# Reworking a Nanobody Against a DUF7662 Domain, Trial by Trial

The target is a DUF7662 domain-containing protein from Bacillales, and the binder is a nanobody. Residues are numbered sequentially along each chain.

Target sequence: MRGEKYLQLQQFLKSNGSECITLSFGNIEMILGFKLPDSAYKYSAWWSNNIGSHTQAHSWVDAGYKTQSIQLGNQVIFKKDIIR

Starting binder sequence: QVQLVESGGGLVQPGGSLRLSCAASGIISRILLVGWYRQAPGKQRELVARSMSDGSTIYADSVKGRFTISRDNDKSTVYLQMNSLKPEDTAVYYCNILYQPYGSRTVIESWGQGTQVTVSS

Predicted structure:
């Protein structure tokens, strides 16, 4: 299952024209409508851009973003790969 | 910078309807997400409904089919239409927005002061 659970984050980022956007964990949960799993709070690897091993990565990678910086429990910086 | 003012709360009988309004004032910026939360006495604040700029919406299970979130085209006012109200819906209702000032990487969260909704038999 490639990302239906986190589709709301993908839709949010797709509609965002910003090169770089910082979202708190609370912002992300508000976008999703549910709380992130414990592993998202505990492990920076949960935020890996590798869509082969981290299916949740589809939600930002398929929107044209990658995680640039992770402060666990606080915020995530998403950076657009291609600005066109 | 953005100030939110809720209105439309009040006392209503079970089965009745109310329409809450949330007026945004302040700087013109890109509104990314709008939402309604509620807090009953002794309980934690909970999500009621939220809407994103692409029109997608989420509702709490307890209000699905009864409540509708909407906003006007200029995105300065957010509404919550509440139908078939139940005593369990009694709470202070808060609106919030996530917005991004033009040219900023920062997303800012703003909350209103709340409006009381009371559903009594």
């Amino acid at each position: 299952m490639r990302g239906e659970k986190y589709l709301q984050l993908q839709q949010f980022l797709k509609s965002n024209g910003s090169e770089c956007i910082t979202l708190s964990f609370g912002n992300i949960e508000m976008i999703l409508g549910f709380k992130l799993p414990d592993s998202a709070y505990k492990y920076s690897a949960w935020w890996s851009n590798n869509i082969g091993s981290h299916t949740q990565a589809h939600s930002w990678v398929d929107a044209g973003y990658k995680t640039q910086s992770i402060q666990l429990g606080n915020q995530v910086i998403f950076k657009k790969d291609i600005i066109r | 910078q953005v100030q939110l003012v809720e209105s439309g709360g009040g006392l209503v009988q079970p089965g009745g309807s109310l329409r809450l309004s949330c007026a945004a004032s302040g700087i013109i910026s890109r509104i990314l997400l709008v939402g309604w939360y509620r807090q009953a006495p002794g309980k934690q604040r909970e999500l009621v409904a939220r809407s994103m700029s692409d029109g997608s919406t989420i509702y709490a299970d307890s209000v699905k089919g009864r409540f509708t979130i909407s906003r006007d085209n200029d995105k300065s006012t957010v509404y919550l239409q509440m139908n078939s109200l139940k005593p369990e819906d009694t709470a202070v209702y808060y609106c919030n927005i996530l917005y991004q000032p033009y040219g900023s990487r920062t997303v800012i969260e703003s909350w209103g002061q709340g409006t009381q909704v009371t559903v009594s038999s």

The structures, and the effect of every sequence change, are computed from a structure prediction model's confidence in the interface; nothing here was measured.

## Trial 1: S104D

Q: S104 sits in the binder's CDR3 and makes no steady contact with the target. The substitution puts a negatively charged aspartate there. Is the S104D variant a weaker or stronger partner for the target?

A: Apparently neither; predicted binding is about the same, and the starting design remains the working design. D104 finds no steady target contact either, which probably explains the small effect. Elsewhere, the binder's D54 now packs against the target's S15, while Q100 loses its hydrogen bond to the target's S18.

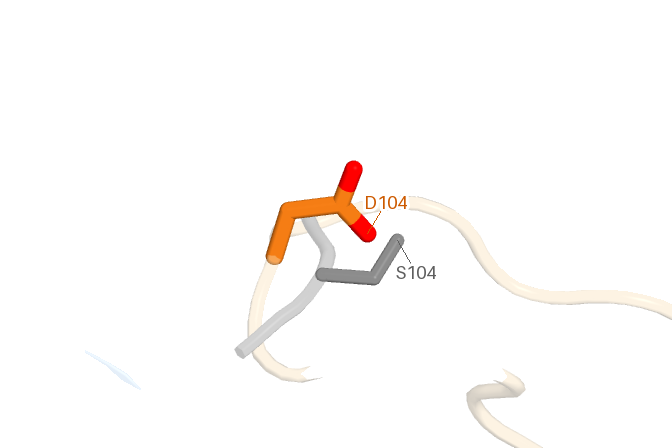
S104D in close-up, with the old side chain in gray and the new one in orange; target residues would be blue, but none is close enough to be drawn. These views use one predicted model apiece and draw its polar contacts as dashes; the text goes by what most predictions agree on, which may be fewer bonds.

## Trial 2: L32F, S53Q and L98D

Q: Three binder positions change together. L32 in CDR1 packs on the target's F12, S53 in CDR2 only grazes the target's S15, and L98 in CDR3 packs on the target's N27 and M30. Does the triple variant outperform the working design at binding?

A: No, it is predicted to underperform by a wide margin, and the working design stays as it was. The model settles on no reliable placement for the variant, so there are no new contacts to read. One likely problem is D98, which brings a negative charge to a spot where leucine met the oily M30, but this trial can't separate the three substitutions.

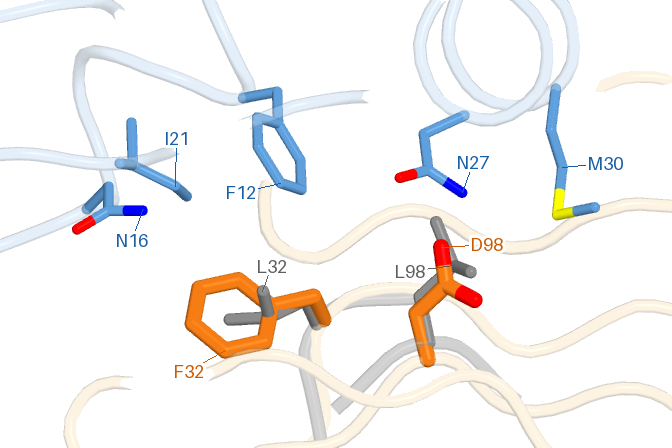
L32F and L98D, with the variant laid onto the earlier design's pose, near target residues F12, N16, I21, N27 and M30.

## Trial 3: L32F

Q: Here L32F stands alone. The binder's L32 packs on the target's F12, and phenylalanine is also oily, but bulkier and aromatic. Is L32F predicted to strengthen or weaken binding to the target?

A: Predicted to weaken it, so L32 stays in the working design. Again the model gives no dependable pose, and the contacts of F32 can't be described. Since both side chains are oily, the extra bulk is a reasonable suspect.

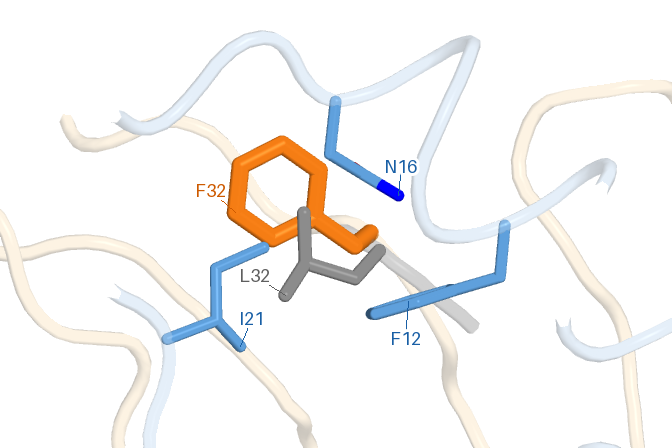
L32F beside target residues F12, N16 and I21.

## Trial 4: L98K

Q: The binder's L98, which packs on the target's N27 and M30, becomes lysine, a long side chain with a positive charge. Does L98K strengthen the binding of the binder to the target?

A: No, predicted binding gets much weaker, and L98 is kept. The predicted complex loses its definition, leaving no trustworthy contacts for K98. The likely reason is that a charged group is poorly suited to a place where an oily one packed on M30.

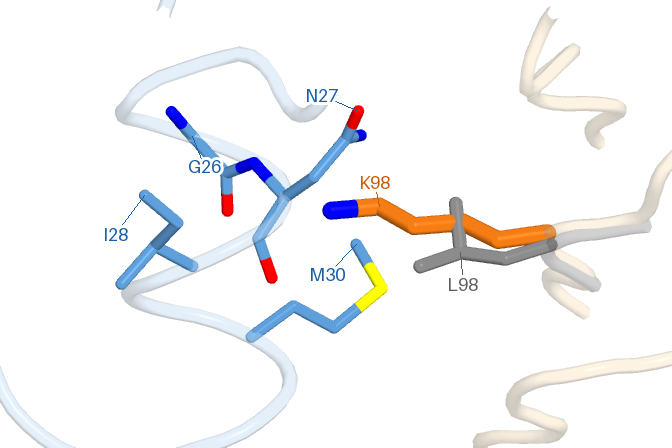
L98K, with the variant laid onto the earlier design's pose, near target residues G26, N27, I28 and M30.

## Trial 5: M52F and E109L

Q: M52 in the binder's CDR2 packs on the target's F12. E109, late in CDR3, only brushes the target's N27 and M30. The first becomes aromatic, and the second swaps a negative charge for an oily side chain. What is the expected affinity change for the double variant?

A: A large increase is predicted, and both substitutions enter the working design. F52 packs on the target's Q11 as well as F12, and L109 now packs on M30. The binder's L33 moves from M30 and I31 onto F12, and S53 gains a hydrogen bond to the backbone of S15. More oily contact probably helps, though the two substitutions are never tested apart.

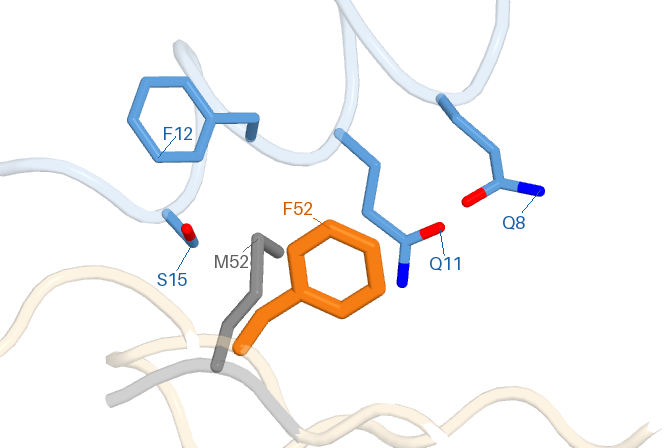
M52F, with the old binder laid onto the new pose, beside target residues Q8, Q11, F12 and S15.

## Trial 6: R30E and D54E

Q: R30 in the binder's CDR1 hydrogen-bonds to the target's N16 and S18, and D54 in CDR2 packs on the target's S15. Both become glutamate, which reverses the charge at 30 and lengthens the side chain at 54. Is the pair expected to be affinity-enhancing or affinity-reducing?

A: Expected to be reducing, so the working design keeps R30 and D54. E30 holds no steady target contact, while E54 still packs on S15. The contacts therefore point toward the lost hydrogen bonds at position 30, although the pair was changed together.

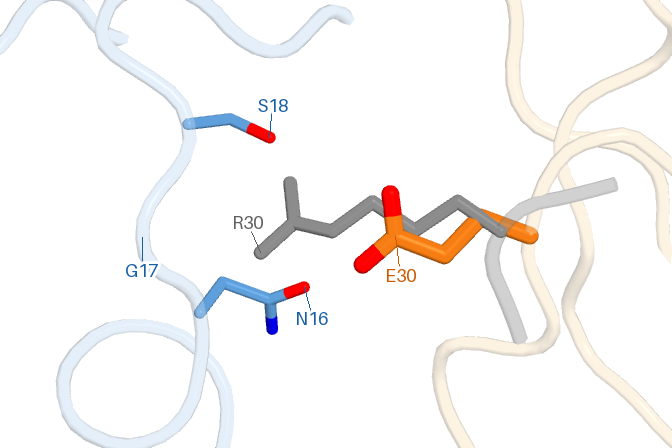
R30E near target residues N16, G17 and S18.

## Trial 7: F52L, S53K and I58V

Q: Three CDR2 positions change. The binder's F52 packs on the target's Q11 and F12, S53 hydrogen-bonds to S15 through both its side chain and its backbone, and I58 packs on Q8. Is the triple variant a weaker or stronger partner for the target?

A: Weaker, by prediction, and the working design is unchanged. L52 touches Q11 and S15 but no longer F12. K53 packs on S15 and N16 and hydrogen-bonds to the backbone of N16, while V58 merely skims Q8 and Q11. Smaller oily side chains at 52 and 58 may cost contact, but the shares can't be divided.

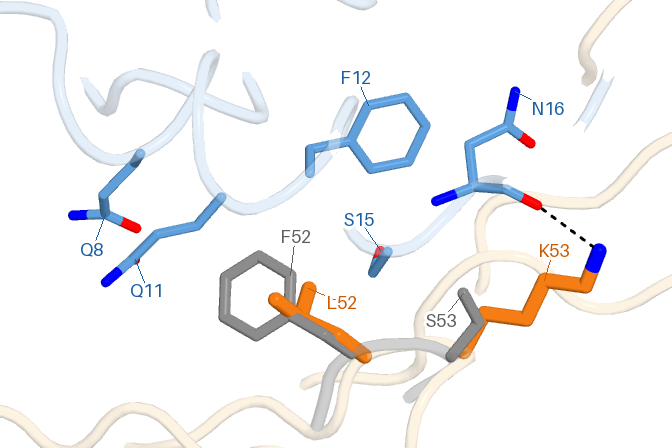
F52L and S53K near target residues Q8, Q11, F12, S15 and N16.

## Trial 8: L32I, L33W and S53H

Q: The binder's L32 and L33 both pack on the target's F12, and S53 hydrogen-bonds to S15. L32 becomes the branched isoleucine, L33 the much larger tryptophan, and S53 histidine. Does this variant outperform the working design?

A: No, it is predicted to fall far short, and none of the three is adopted. The model can't place the variant with any assurance, so its contacts are unknown. Tryptophan's bulk at 33 could be hard to fit, but that is only a guess while three changes are combined.

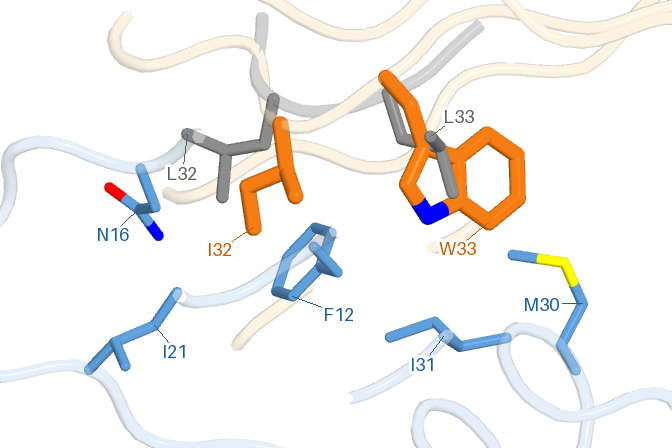
L32I and L33W, with the variant laid onto the earlier design's pose, near target residues F12, N16, I21, M30 and I31.

## Trial 9: R105S

Q: R105 in the binder's CDR3 packs on the target's C20, and its backbone pairs with the backbone of T22. Serine is small, polar and uncharged. Is R105S predicted to strengthen or weaken binding to the target?

A: Predicted to strengthen it, and R105S joins the working design. S105 keeps both earlier contacts and adds a hydrogen bond to T22. Nearby, the binder's Q100 gains a hydrogen bond to the backbone of C20. A small polar group seems to suit this spot better than a long charged one.

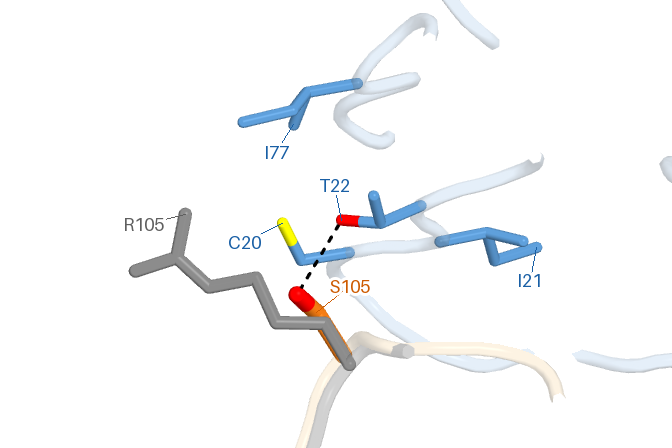
R105S beside target residues C20, I21, T22 and I77.

## Trial 10: S56P and I58V

Q: In the binder's CDR2, S56 hydrogen-bonds to the target's Q11 and I58 packs on Q8. Proline and valine replace them. Does the pair strengthen the binding of the binder to the target?

A: No, binding is predicted to get much weaker, and the working design keeps S56 and I58. P56 packs on Q11 without the hydrogen bond, and V58 scarcely reaches Q8. The binder's S53 also loses its hydrogen bonds to S15, and R30 its bond to S18. The disturbance spreads beyond the two sites, and the contacts don't show which substitution starts it.

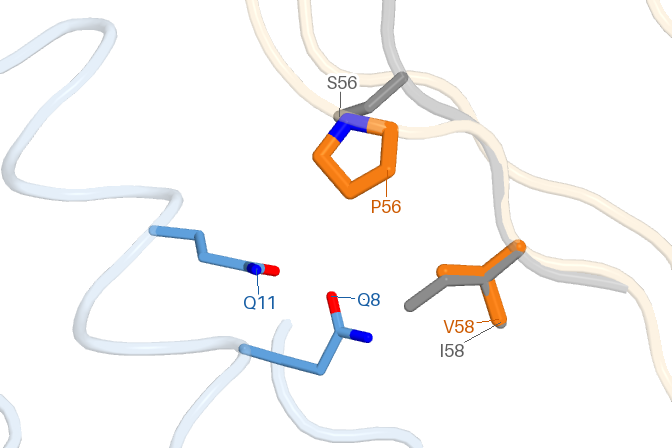
S56P and I58V, with the old binder laid onto the new pose, near target residues Q8 and Q11.

## Trial 11: S53R and T106R

Q: The binder's S53 hydrogen-bonds to S15 and to the backbone of S15 and N16 on the target. T106 in CDR3 lightly grazes the target's T22. Both become the long, positively charged arginine. What is the expected affinity change?

A: None to speak of, according to the prediction, and the working design stands. R53 packs on S15 and N16 but forms none of serine's hydrogen bonds, and R106 still only grazes T22. The binder's R30 picks up hydrogen bonds to N16, which may offset the loss.

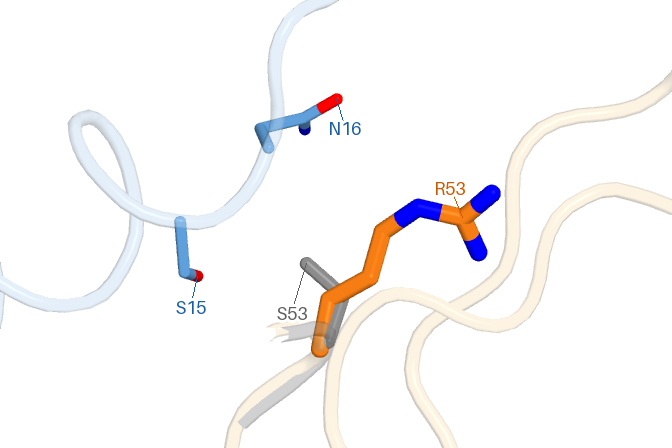
S53R near target residues S15 and N16.

## Trial 12: L98Y, S105L and V107T

Q: Three CDR3 positions change. The binder's L98 packs on the target's F12, M30 and I31. S105 packs on C20 and hydrogen-bonds to T22. V107 packs on L23, pairs backbone to backbone with T22, and makes a backbone hydrogen bond to N27. Is the set expected to be affinity-enhancing or affinity-reducing?

A: Expected to be strongly reducing, so all three are left out. Y98 touches N27, M30 and I31 but not F12. L105 loses its side chain's hydrogen bond to T22. T107 gains one to the backbone of T22, but its own backbone bond to N27 is gone. Putting an oily side chain at 105 gives up useful polarity, yet nothing here isolates the cause of so large a drop.

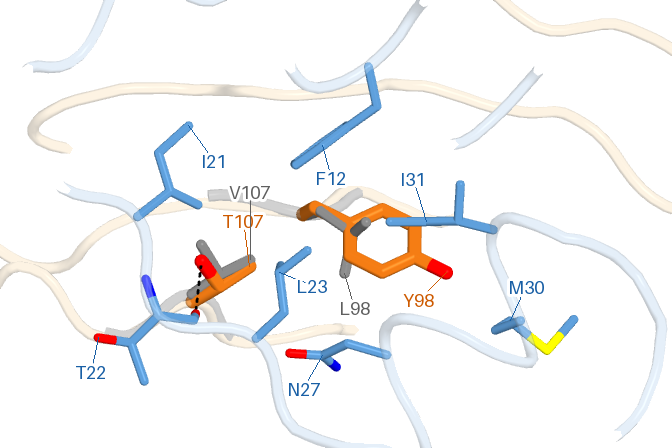
L98Y and V107T near target residues F12, I21, T22, L23, N27, M30 and I31.

## Trial 13: F52W, D54G and T106Q

Q: The binder's F52 packs on the target's Q11 and F12, D54 packs on S15, and T106 grazes T22. They become the larger tryptophan, the side-chain-free glycine and the longer, polar glutamine. Is the triple variant a weaker or stronger partner?

A: Weaker, the model predicts, and the working design is kept. W52 packs on Q8, F12 and I31, G54 hardly meets S15, and Q106 packs on T22. Meanwhile the binder's R50 loses its hydrogen bond to Q8, and L33 leaves F12. Tryptophan's size may force this rearrangement, but the three changes are not separated.

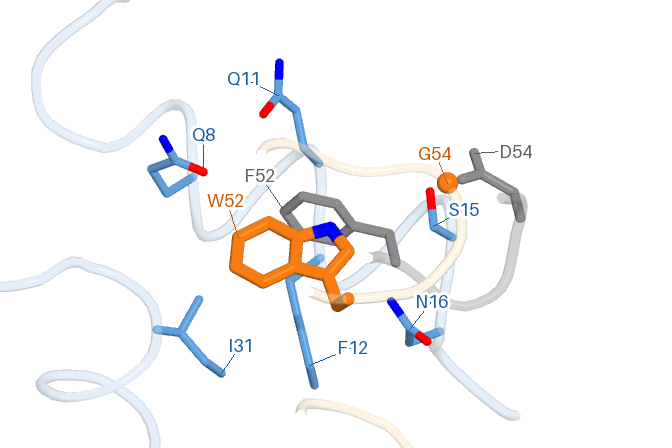
F52W and D54G near target residues Q8, Q11, F12, S15, N16 and I31.

## Trial 14: S53E and D54P

Q: In the binder's CDR2, S53 hydrogen-bonds to S15 and to the backbone of S15 and N16, and D54 packs on S15. Glutamate and proline take their places. Does this variant outperform the working design?

A: No, it is predicted to underperform, and S53 and D54 remain. E53 barely meets S15 and P54 has no lasting target contact. The binder's S56 also loses its hydrogen bond to Q11. The loosened grip around S15 probably contributes, with the two substitutions sharing the blame.

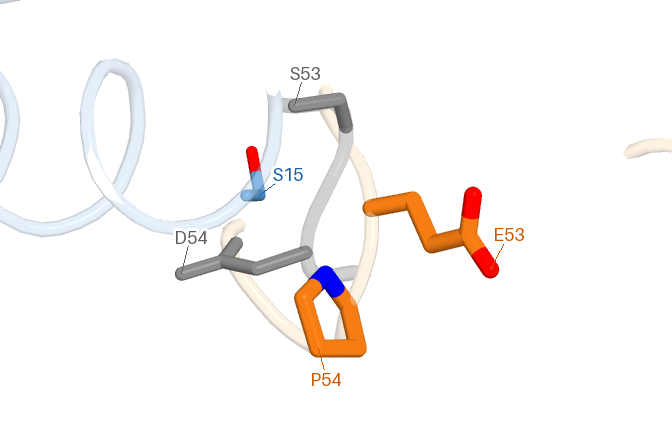
S53E and D54P, with the old binder laid onto the new pose, near target residue S15.

## Trial 15: L98V

Q: The binder's L98, packed on the target's F12, M30 and I31, is shortened to valine, still oily. Is L98V predicted to strengthen or weaken binding to the target?

A: Predicted to weaken it, so leucine stays. V98 reaches only F12, and the binder's V107 loses its backbone hydrogen bonds to T22 and N27. Keeping the oily character is apparently not enough; the side chain also seems to need length.

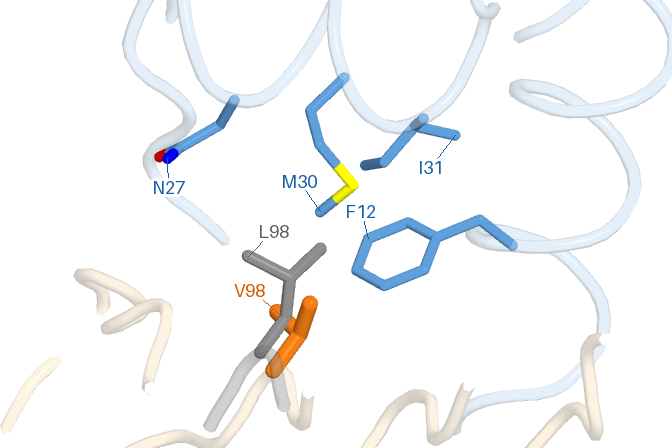
L98V near target residues F12, N27, M30 and I31.

## Trial 16: S56V, L98F and T106I

Q: The binder's S56 hydrogen-bonds to the target's Q11, L98 packs on F12, M30 and I31, and T106 grazes T22. All three become oilier, with an aromatic ring at 98. Does the set strengthen the binding of the binder to the target?

A: Yes, predicted binding gets stronger, and all three join the working design. V56 packs on Q11 in place of the hydrogen bond, F98 covers N27 along with F12, M30 and I31, and I106 packs on T22. The added oily surface likely helps, though no single substitution can claim the gain.

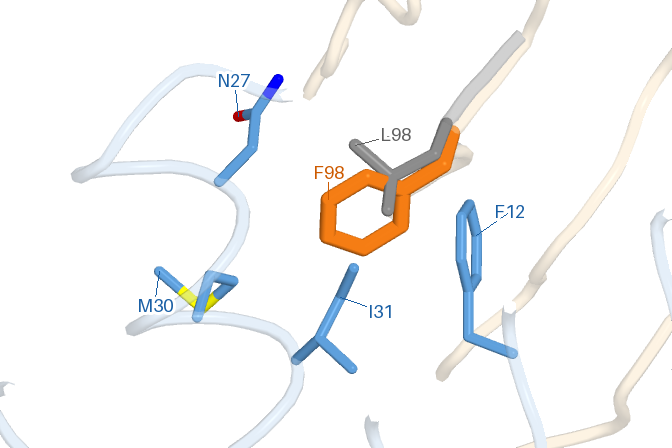
L98F beside target residues F12, N27, M30 and I31.

## Trial 17: R30K

Q: The binder's R30 hydrogen-bonds to the side chains of N16 and S18 and to the backbone of N16. Lysine keeps the positive charge. What is the expected affinity change for R30K?

A: None to speak of, by prediction, and the working design keeps R30. K30 retains the hydrogen bond to S18 but not those to N16. The shared charge and surviving bond may be enough at this position.

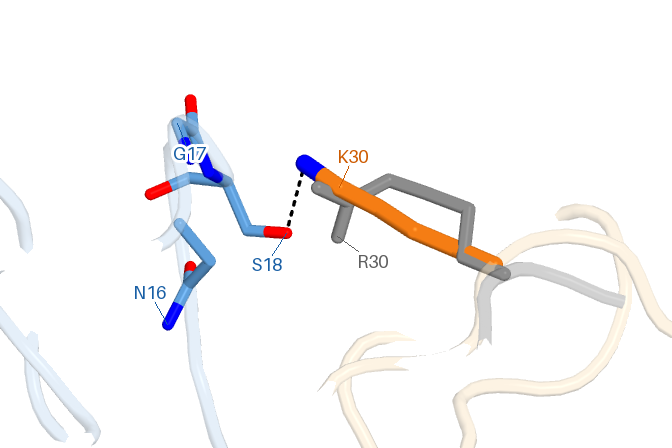
R30K near target residues N16, G17 and S18.

## The overall best design

The overall best is the working design from trial 16, carrying M52F, S56V, L98F, R105S, T106I and E109L. It is predicted to bind far better than the start, with a confidently modelled interface.

Final binder sequence: QVQLVESGGGLVQPGGSLRLSCAASGIISRILLVGWYRQAPGKQRELVARSFSDGVTIYADSVKGRFTISRDNDKSTVYLQMNSLKPEDTAVYYCNIFYQPYGSSIVILSWGQGTQVTVSS

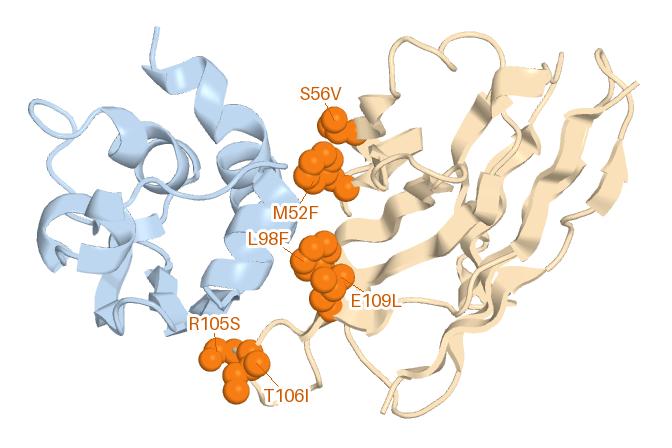
The whole final complex, with the target in pale blue, the binder in pale orange, and the side chains that differ from the start as orange spheres.

## What this target wants from a binder

The predictions favor an oily center on the binder, facing the target's F12, M30 and I31. Position 98 is the clearest case. Aspartate (in a set) and lysine (alone) fare very badly there, valine alone is too short, and phenylalanine appears in a winning set. Tyrosine appears in a losing one, so an aromatic ring is no guarantee. Leucine is the safe choice at 32, where phenylalanine alone weakens predicted binding. At 52, phenylalanine looks best, with leucine and tryptophan both found in losing sets. Leucine at 109 came in with phenylalanine at 52, so its own value is uncertain.

Around this center, the predictions favor polar side chains that fit their neighbors. Position 105 prefers a small serine beside the target's C20 and T22, a result seen in isolation. Position 30 tolerates arginine or lysine near N16 and S18, while glutamate is best avoided. Serine at 53 and aspartate at 54 suit the edge near S15, although arginine at 53 was tolerated alongside another change.

At the remaining contact positions the evidence is softer. Isoleucine at 58 seems worth keeping over valine, which appears only in losing sets. Valine at 56 and isoleucine at 106 arrived in a winning set, untested alone. Above all, avoid placing charge at 98, and avoid assuming that a larger or smaller oily side chain will fit just because it is oily.